# Substitutions in a minibinder against a DUF222 domain-containing protein

The target was a DUF222 domain-containing protein from Actinomycetota.

Target sequence: MRQAGPVRFTEHELTVALTGAAKSVLATQDRSVRKGQRTEDEAWEALSRFERFQMLDGLGTQLLPALVALPDVEVTPGERPTFTDAQVRTAVEERLGDERGVRRKALLTARVALVKLALECLPPRQDPDALIVPDHL

Starting binder: SLSDEEEWRLYIRMKLVHLGKGPIDLTKLTEEQLEKIKKNFTPEEFENFMKFLEEYKEYMKEKAQ

Folding the sequences together gives this model.
């Protein structure tokens, strides 16, 4: 897909962010990880290819609408974009749908936490000129 | 065949091109959804992605029993 307008996340950035979020979610749910019997990465690799994909599909469905709704911010190459809590909350709220009352508040809180988790997993922004170099070294 | 990252990147692209257009059932893609995927993928990407989806459909059938 071709994106027009202000700078947005690349497919690679979104893949890395969602994967990191999925690993973290798995770690909170996995008894072996909580007990220190295996690492987050070990638990993730112990899942089958399709079990990992199902987690990514679930998180992608919840998080991609909010991630693409985040405002464009200036990002220095080698750094990650940062967003205020208000920016994240606004993006999540815009994409939350028709939930109301206590259920809406709970959903907002949970999804904000997941979006923040995914954002923490973003790789450093690549310098567009630097991306040319790795393929022919 | 695709690495996990390549499969997931193509999946992300598929989700992005359909963003805001309602739910997608990966086991029952419509003709319109398939054409939009095909339009945004190279022929090789599309063939590899469709192979992945067929494998996923088999996994989902086995899991549902």
């Amino acid at each position: 897909m071709r994106q027009a307008g202000p700078v947005r996340f690349t497919e690679h950035e979104l893949t890395v962010a969602l994967t990191g979020a999925a690993k973290s979610v798995l770690a909170t749910q996995d008894r072996s990880v909580r007990k220190g019997q295996r690492t987050e990465d070990e638990a993730w690799e112990a899942l089958s290819r399709f079990e990992r994909f199902q987690m990514l599909d679930g998180l992608g469905t919840q998080l991609l609408p909010a991630l693409v709704a985040l405002p464009d911010v200036e990002v220095t190459p080698g750094e990650r974009p940062t967003f205020t809590d208000a920016q994240v909350r606004t993006a999540v709220e815009e994409r939350l749908g028709d939930e109301r009352g206590v259920r809406r508040k709970a959903l907002l809180t949970a999804r904000v936490a997941l979006v923040k988790l995914a954002l923490e997993c973003l790789p450093p922004r690549q310098d567009p000129d630097a991306l040319i170099v790795p393929d022919h070294l | 065949s695709l690495s996990d990252e390549e499969e997931w990147r193509l999946y992300i692209r598929m989700k992005l091109v359909h963003l805001g257009k309602g739910p997608i059932d990966l086991t029952k893609l419509t003709e319109e959804q398939l054409e939009k995927i095909k339009k945004n993928f190279t022929p090789e990407e599309f063939e590899n992605f469709m192979k992945f989806l067929e494998e996923y459909k088999e996994y989902m059938k086995e899991k549902a029993q």

All structures and binding outcomes here were computed, and none was measured in an experiment.

## 1. F52P

Benchmarked against the starting design, the F52P mutant ranked far lower for predicted binding. In the binder's third helix, F52 had packed against target R49, F50 and F53. With proline, the binder could not be placed reliably. Proline removes the aromatic ring and lacks the backbone NH that a helix uses, so both packing and fold may have suffered.

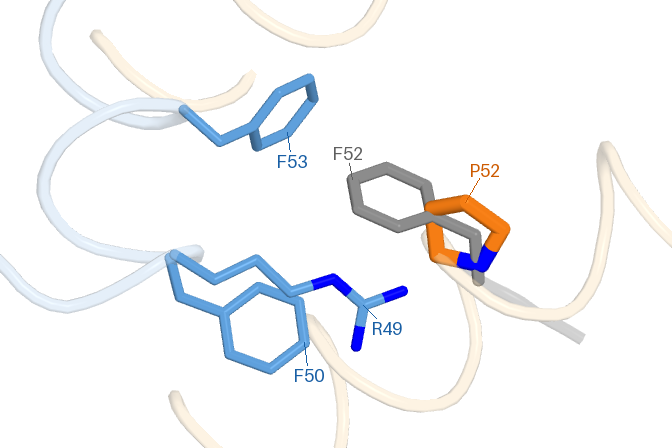
F52P laid onto the earlier pose, with the old side chain gray, the new one orange and target R49, F50 and F53 blue. Dashes in these pictures mark polar contacts in a single prediction; the description keeps to bonds found in a majority of the models.

## 2. I12W and L16F

Under I12W and L16F, predicted binding was far worse. Both first-helix positions kept their contact with target L14. W12 added target E11, T15, L18 and G60, including a hydrogen bond to T15, and F16 reached target L64. However, binder K15, L19 and F52 lost packing against target L64, P65 and R49, respectively. The larger rings may have kept the rest of the interface from seating.

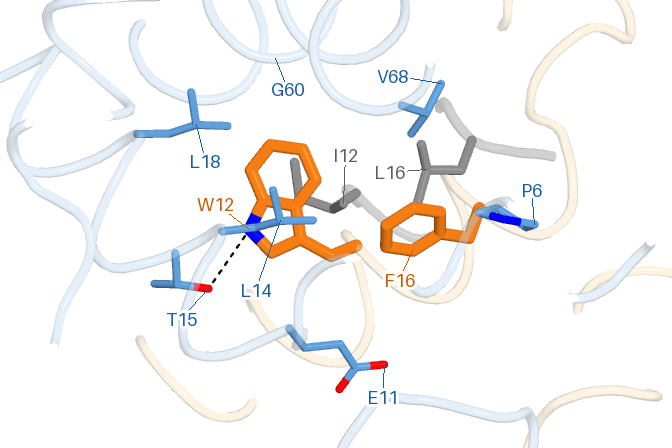
I12W and L16F with target E11, L14, T15, L18 and G60.

## 3. K15N and L16M

The K15N/L16M mutant was predicted to engage the target about as strongly as the current lead, still the starting design. In the first helix, N15 retained lysine's packing against target L64 but lost its hydrogen bond to T61. M16 only grazed target V7 and L14, where leucine had rested against L14. Neither substitution was kept.

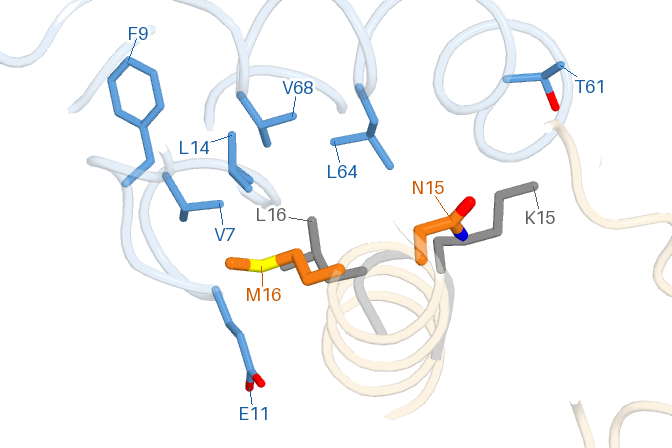
K15N and L16M with target V7, L14, T61 and L64.

## 4. L19Q

Once L19Q was introduced, binding was expected to stay roughly level with the current lead. This loop leucine had lain against target P65 and V68, whereas glutamine just brushed V68 and R95. That hydrophobic contact apparently contributed little, and the lead stayed unchanged.

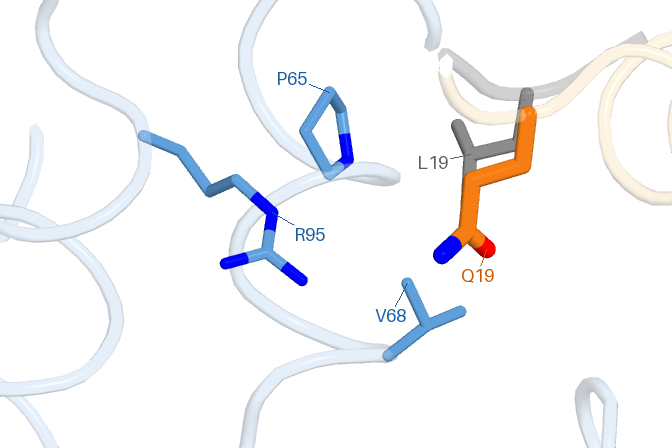
L19Q with target P65, V68 and R95.

## 5. N40R and M60D

The modeled interaction of the N40R/M60D mutant kept about the strength of the current lead. Position 40, in the second helix, made no lasting target contact before or after. In the third helix, aspartate gave up methionine's faint touch on target Q54. Binder F52 and Y56 also lost packing against target R49 and Q54, respectively, at no evident net cost. The pair was not carried forward.

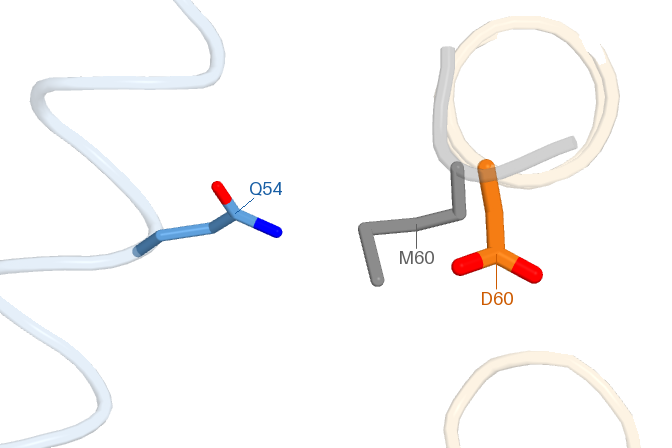
M60D with target Q54.

## 6. R13H

With R13H, the binder's predicted grip loosened. In the first helix, R13 had packed against target E11 and formed a salt bridge with it. Histidine still packed there, made a hydrogen bond to it and reached target L137, while binder Y56 lost target Q54. Being shorter and mostly neutral, histidine was probably a poorer partner for the carboxylate.

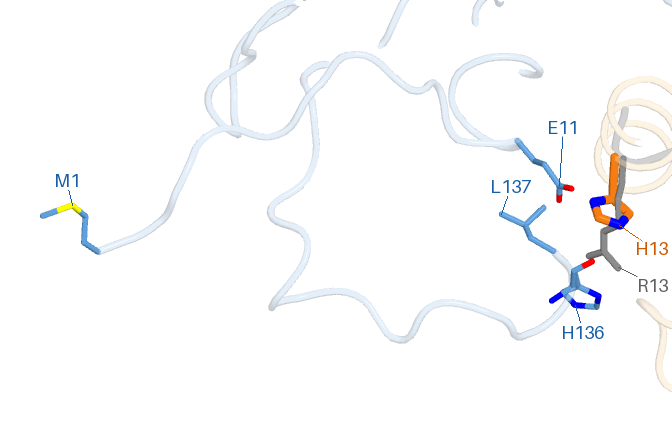
R13H with target M1, E11, H136 and L137.

## 7. R13L and E55S

Compared with the current lead, the R13L/E55S mutant ranked far lower for predicted binding. L13 hardly reached target E11, and S55, in the third helix, kept packing against target F50 but lost the salt bridge to R49. Binder F52 also lost target R49, while binder Y56 lost its packing and Y59 its hydrogen bond with target Q54. Removing charge pairs from both helices was a plausible cause, though the shares could not be separated.

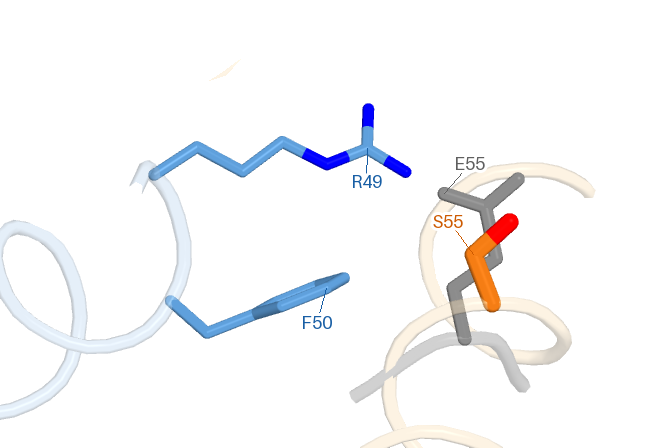
E55S with target R49 and F50.

## 8. E55Y

Under E55Y, computed binding was worse. Tyrosine packed against target F50 as glutamate had, but could not replace the salt bridge to target R49. This suggested that the negative charge at binder position 55 mattered in its own right.

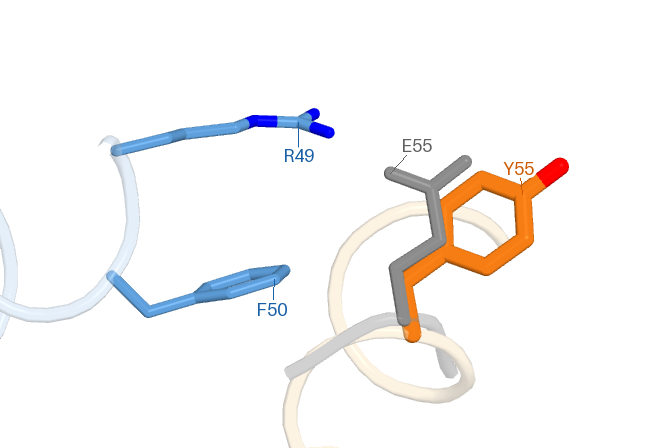
E55Y with target R49 and F50.

## 9. W8F

The W8F mutant was predicted to engage the target more strongly than the current lead did. In the first helix, W8 had contacted target T15 and L56. Phenylalanine kept those and added target L18 and F53, so the smaller ring seemed to fit this largely hydrophobic patch better. W8F was carried forward.

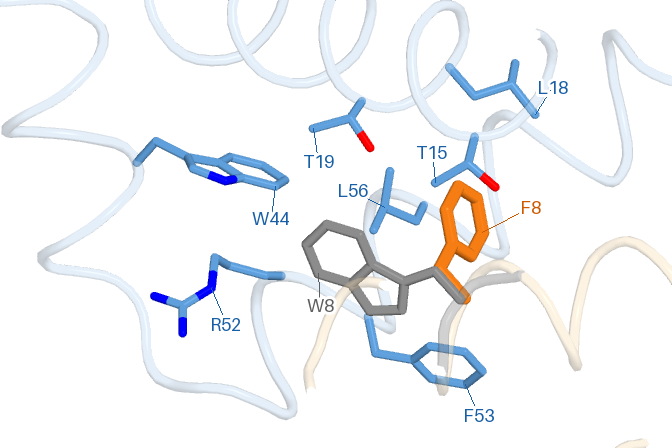
W8F with target T15, L18, F53 and L56.

## 10. Y56V

Once Y56V was added, binding was expected to fall sharply relative to the current lead. In the third helix, Y56 had packed against target F50 and F53, but valine scarcely reached F50. Binder F8 lost target F53, binder F52 lost target F50, and binder Y11 lost its hydrogen bond to the backbone of target D57. A new salt bridge from binder K15 to target D57 and packing of binder M60 against target F50 did not compensate. Valine was probably too short for this aromatic surface.

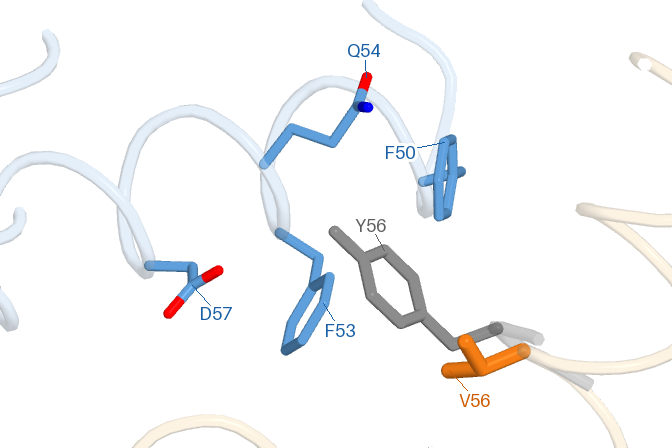
Y56V with target F50, F53, Q54 and D57.

## 11. E7F and R13Y

The modeled interaction of the E7F/R13Y mutant lost a great deal of strength against the current lead. These first-helix positions had formed salt bridges with target R49 and E11, respectively. The pose shifted, putting F7 against target H12 and T15, and Y13 against target D57 and G60 with a hydrogen bond to T61. Binder R9 lost target E11, and binder Y11 lost its bond to the target D57 backbone. The charge pairs may have helped hold the helix in register.

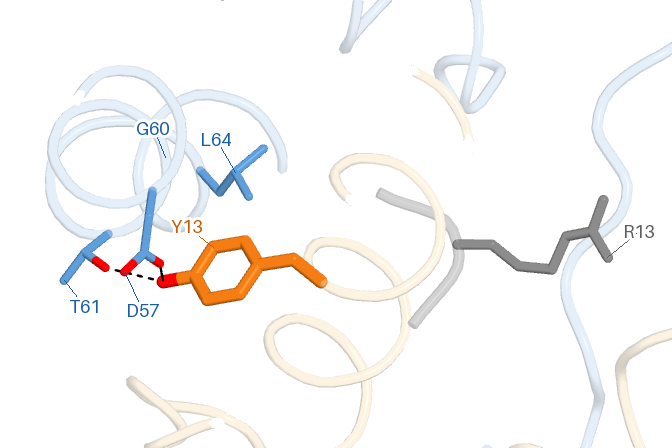
R13Y with target D57, G60, T61 and L64, the old binder laid onto the new pose.

## 12. K15T and E55Y

With K15T and E55Y, the predicted grip loosened drastically. K15 had contacted target T61 and L64, and E55 target R49 and F50. No trustworthy pose emerged, so new contacts could not explain the result. E55Y alone had already been unfavorable, and threonine, a relatively poor helix former, may have added to the damage.

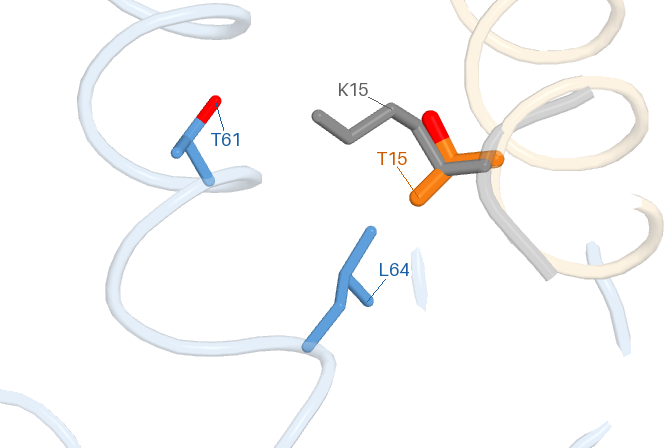
K15T with target T61 and L64.

## 13. Y59N

Benchmarked against the current lead, the Y59N mutant ranked lower for predicted binding. Both side chains packed against target F50 from the third helix, although binder Y11 lost its hydrogen bond to the target D57 backbone. The local contacts explained little, but asparagine perhaps covered less of the target ring.

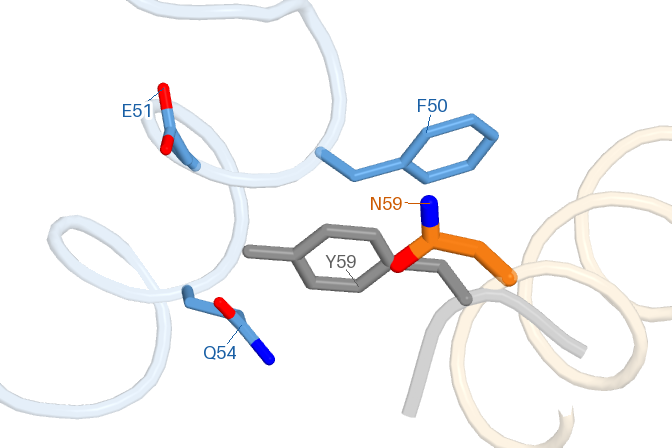
Y59N with target F50, E51 and Q54.

## 14. K15R and Y59W

Under K15R and Y59W, predicted binding was better. R15 kept the hydrogen bond to target T61 and the packing against L64, and added a salt bridge to D57. W59 extended the packing from target F50 to E51 and Q54, and binder I12 picked up target E11. Arginine's reach and tryptophan's broad ring could each have helped, but neither was tested alone. Both joined W8F in the current lead.

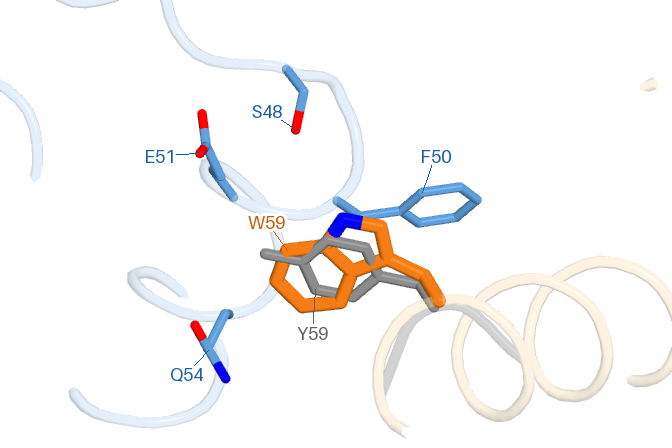
Y59W with target S48, F50, E51 and Q54.

## 15. Y56V

Made in this new background, the Y56V mutant was predicted to engage the target far less strongly than the current lead. Tyrosine had spanned target F50, F53 and Q54, while valine retained only F53. Binder F52 lost target R49 and F50, and binder I12 lost target E11. As before, the tyrosine appeared to support its neighbor's packing as well as its own.

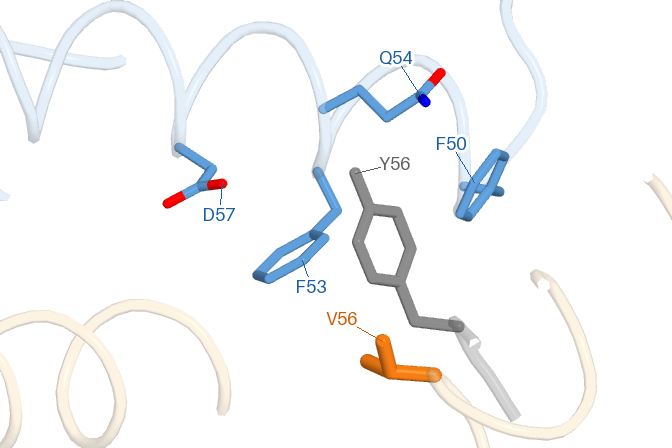
Y56V with target F50, F53, Q54 and D57.

## 16. L26F and K63R

With L26F and K63R in place, binding was expected to decrease relative to the current lead. At loop position 26, phenylalanine kept the contact with target F53 and added D57. In the third helix, R63 only skimmed target E51 and Q54, losing lysine's hydrogen bond to Q54. Either that loss or a nonpolar ring beside target D57 could have been responsible.

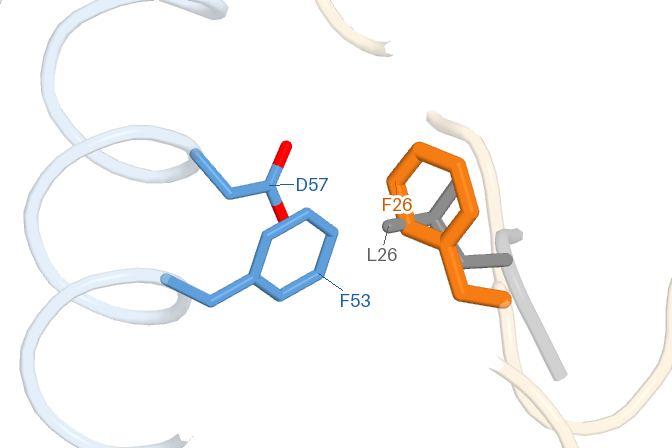
L26F with target F53 and D57.

## 17. E7F and W59L

The computed interaction of the E7F/W59L mutant was far weaker than that of the current lead. F7 traded the salt bridge with target R49 for packing against F53, and L59 held target F50 but lost E51 and Q54. Binder E55 also lost its bridge to target R49, and binder F8 and I12 lost target T15 and E11, respectively. New contacts with target R49 from binder D4 and the L2 backbone did not compensate. Lost charge pairing and reduced packing may both have contributed.

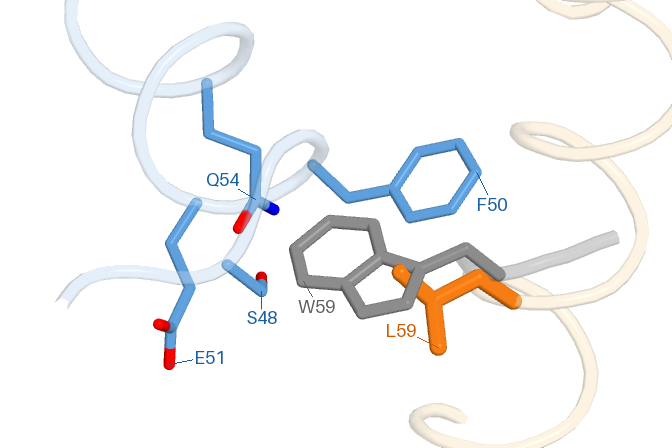
W59L with target S48, F50, E51 and Q54.

## 18. D4E

With D4E, the predicted grip tightened. Near the start of the first helix, aspartate and glutamate each formed a salt bridge with target R52, while binder I12 lost target E11 in the mutant. The contacts did not explain the gain, though the longer side chain may have allowed better bridge geometry. D4E was carried forward.

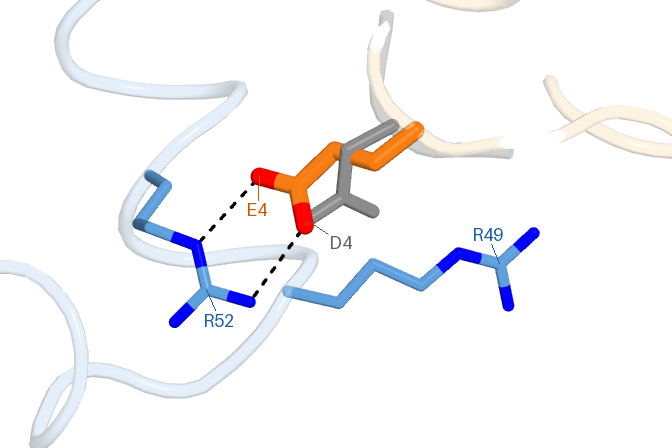
D4E with target R49 and R52.

## 19. F41D

Set against the current lead, the F41D mutant ranked far lower for predicted binding. F41 lay in a binder loop with no persistent target contact, yet the mutant had no dependable pose. The phenylalanine may have stabilized the binder's own fold in a way that a charged residue could not.

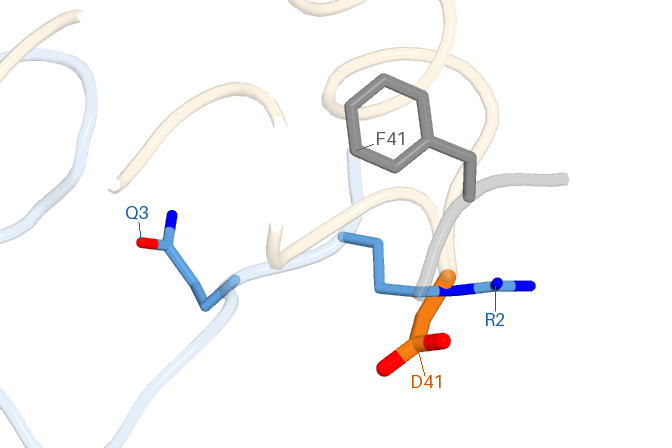
F41D laid onto the earlier pose, with target R2 and Q3.

## The best design and what the target wants

The best design carried D4E, W8F, K15R and Y59W. It ranked far above the start for predicted binding, with a confidently modeled interface.

Final binder: SLSEEEEFRLYIRMRLVHLGKGPIDLTKLTEEQLEKIKKNFTPEEFENFMKFLEEYKEWMKEKAQ

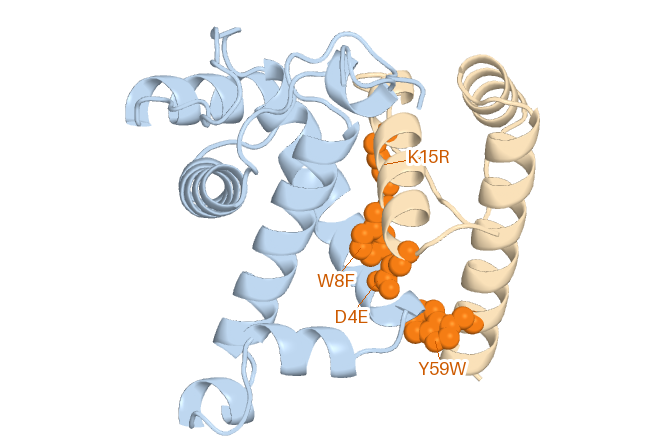
The final complex, with the target pale blue, the binder pale orange and the side chains from D4E, W8F, K15R and Y59W as orange spheres.

Along the binder's first helix, the predictions favored complementary charges: E4 and E7 facing target R52 and R49, and R9 and R13 facing target E11. Phenylalanine suited position 8 better than tryptophan, lying against target T15, R52, F53 and L56. Binder Y11 hydrogen-bonded to target D57, and aliphatic I12 and L16 covered target L14.

On the third helix, they favored aromatic F52 and Y56 over target F50 and F53, with acidic E55 paired to target R49. Binder W59, against target F50, E51 and Q54, was favored jointly with binder R15, which bridged to target D57.

Binder position 19 tolerated glutamine, and positions 40 and 60 accepted charged residues together. The predictions argued against removing salt bridges, shrinking the third-helix aromatics, placing proline at 52, enlarging 12 and 16 together, or replacing F41 with aspartate, even though it made no steady contact with the target.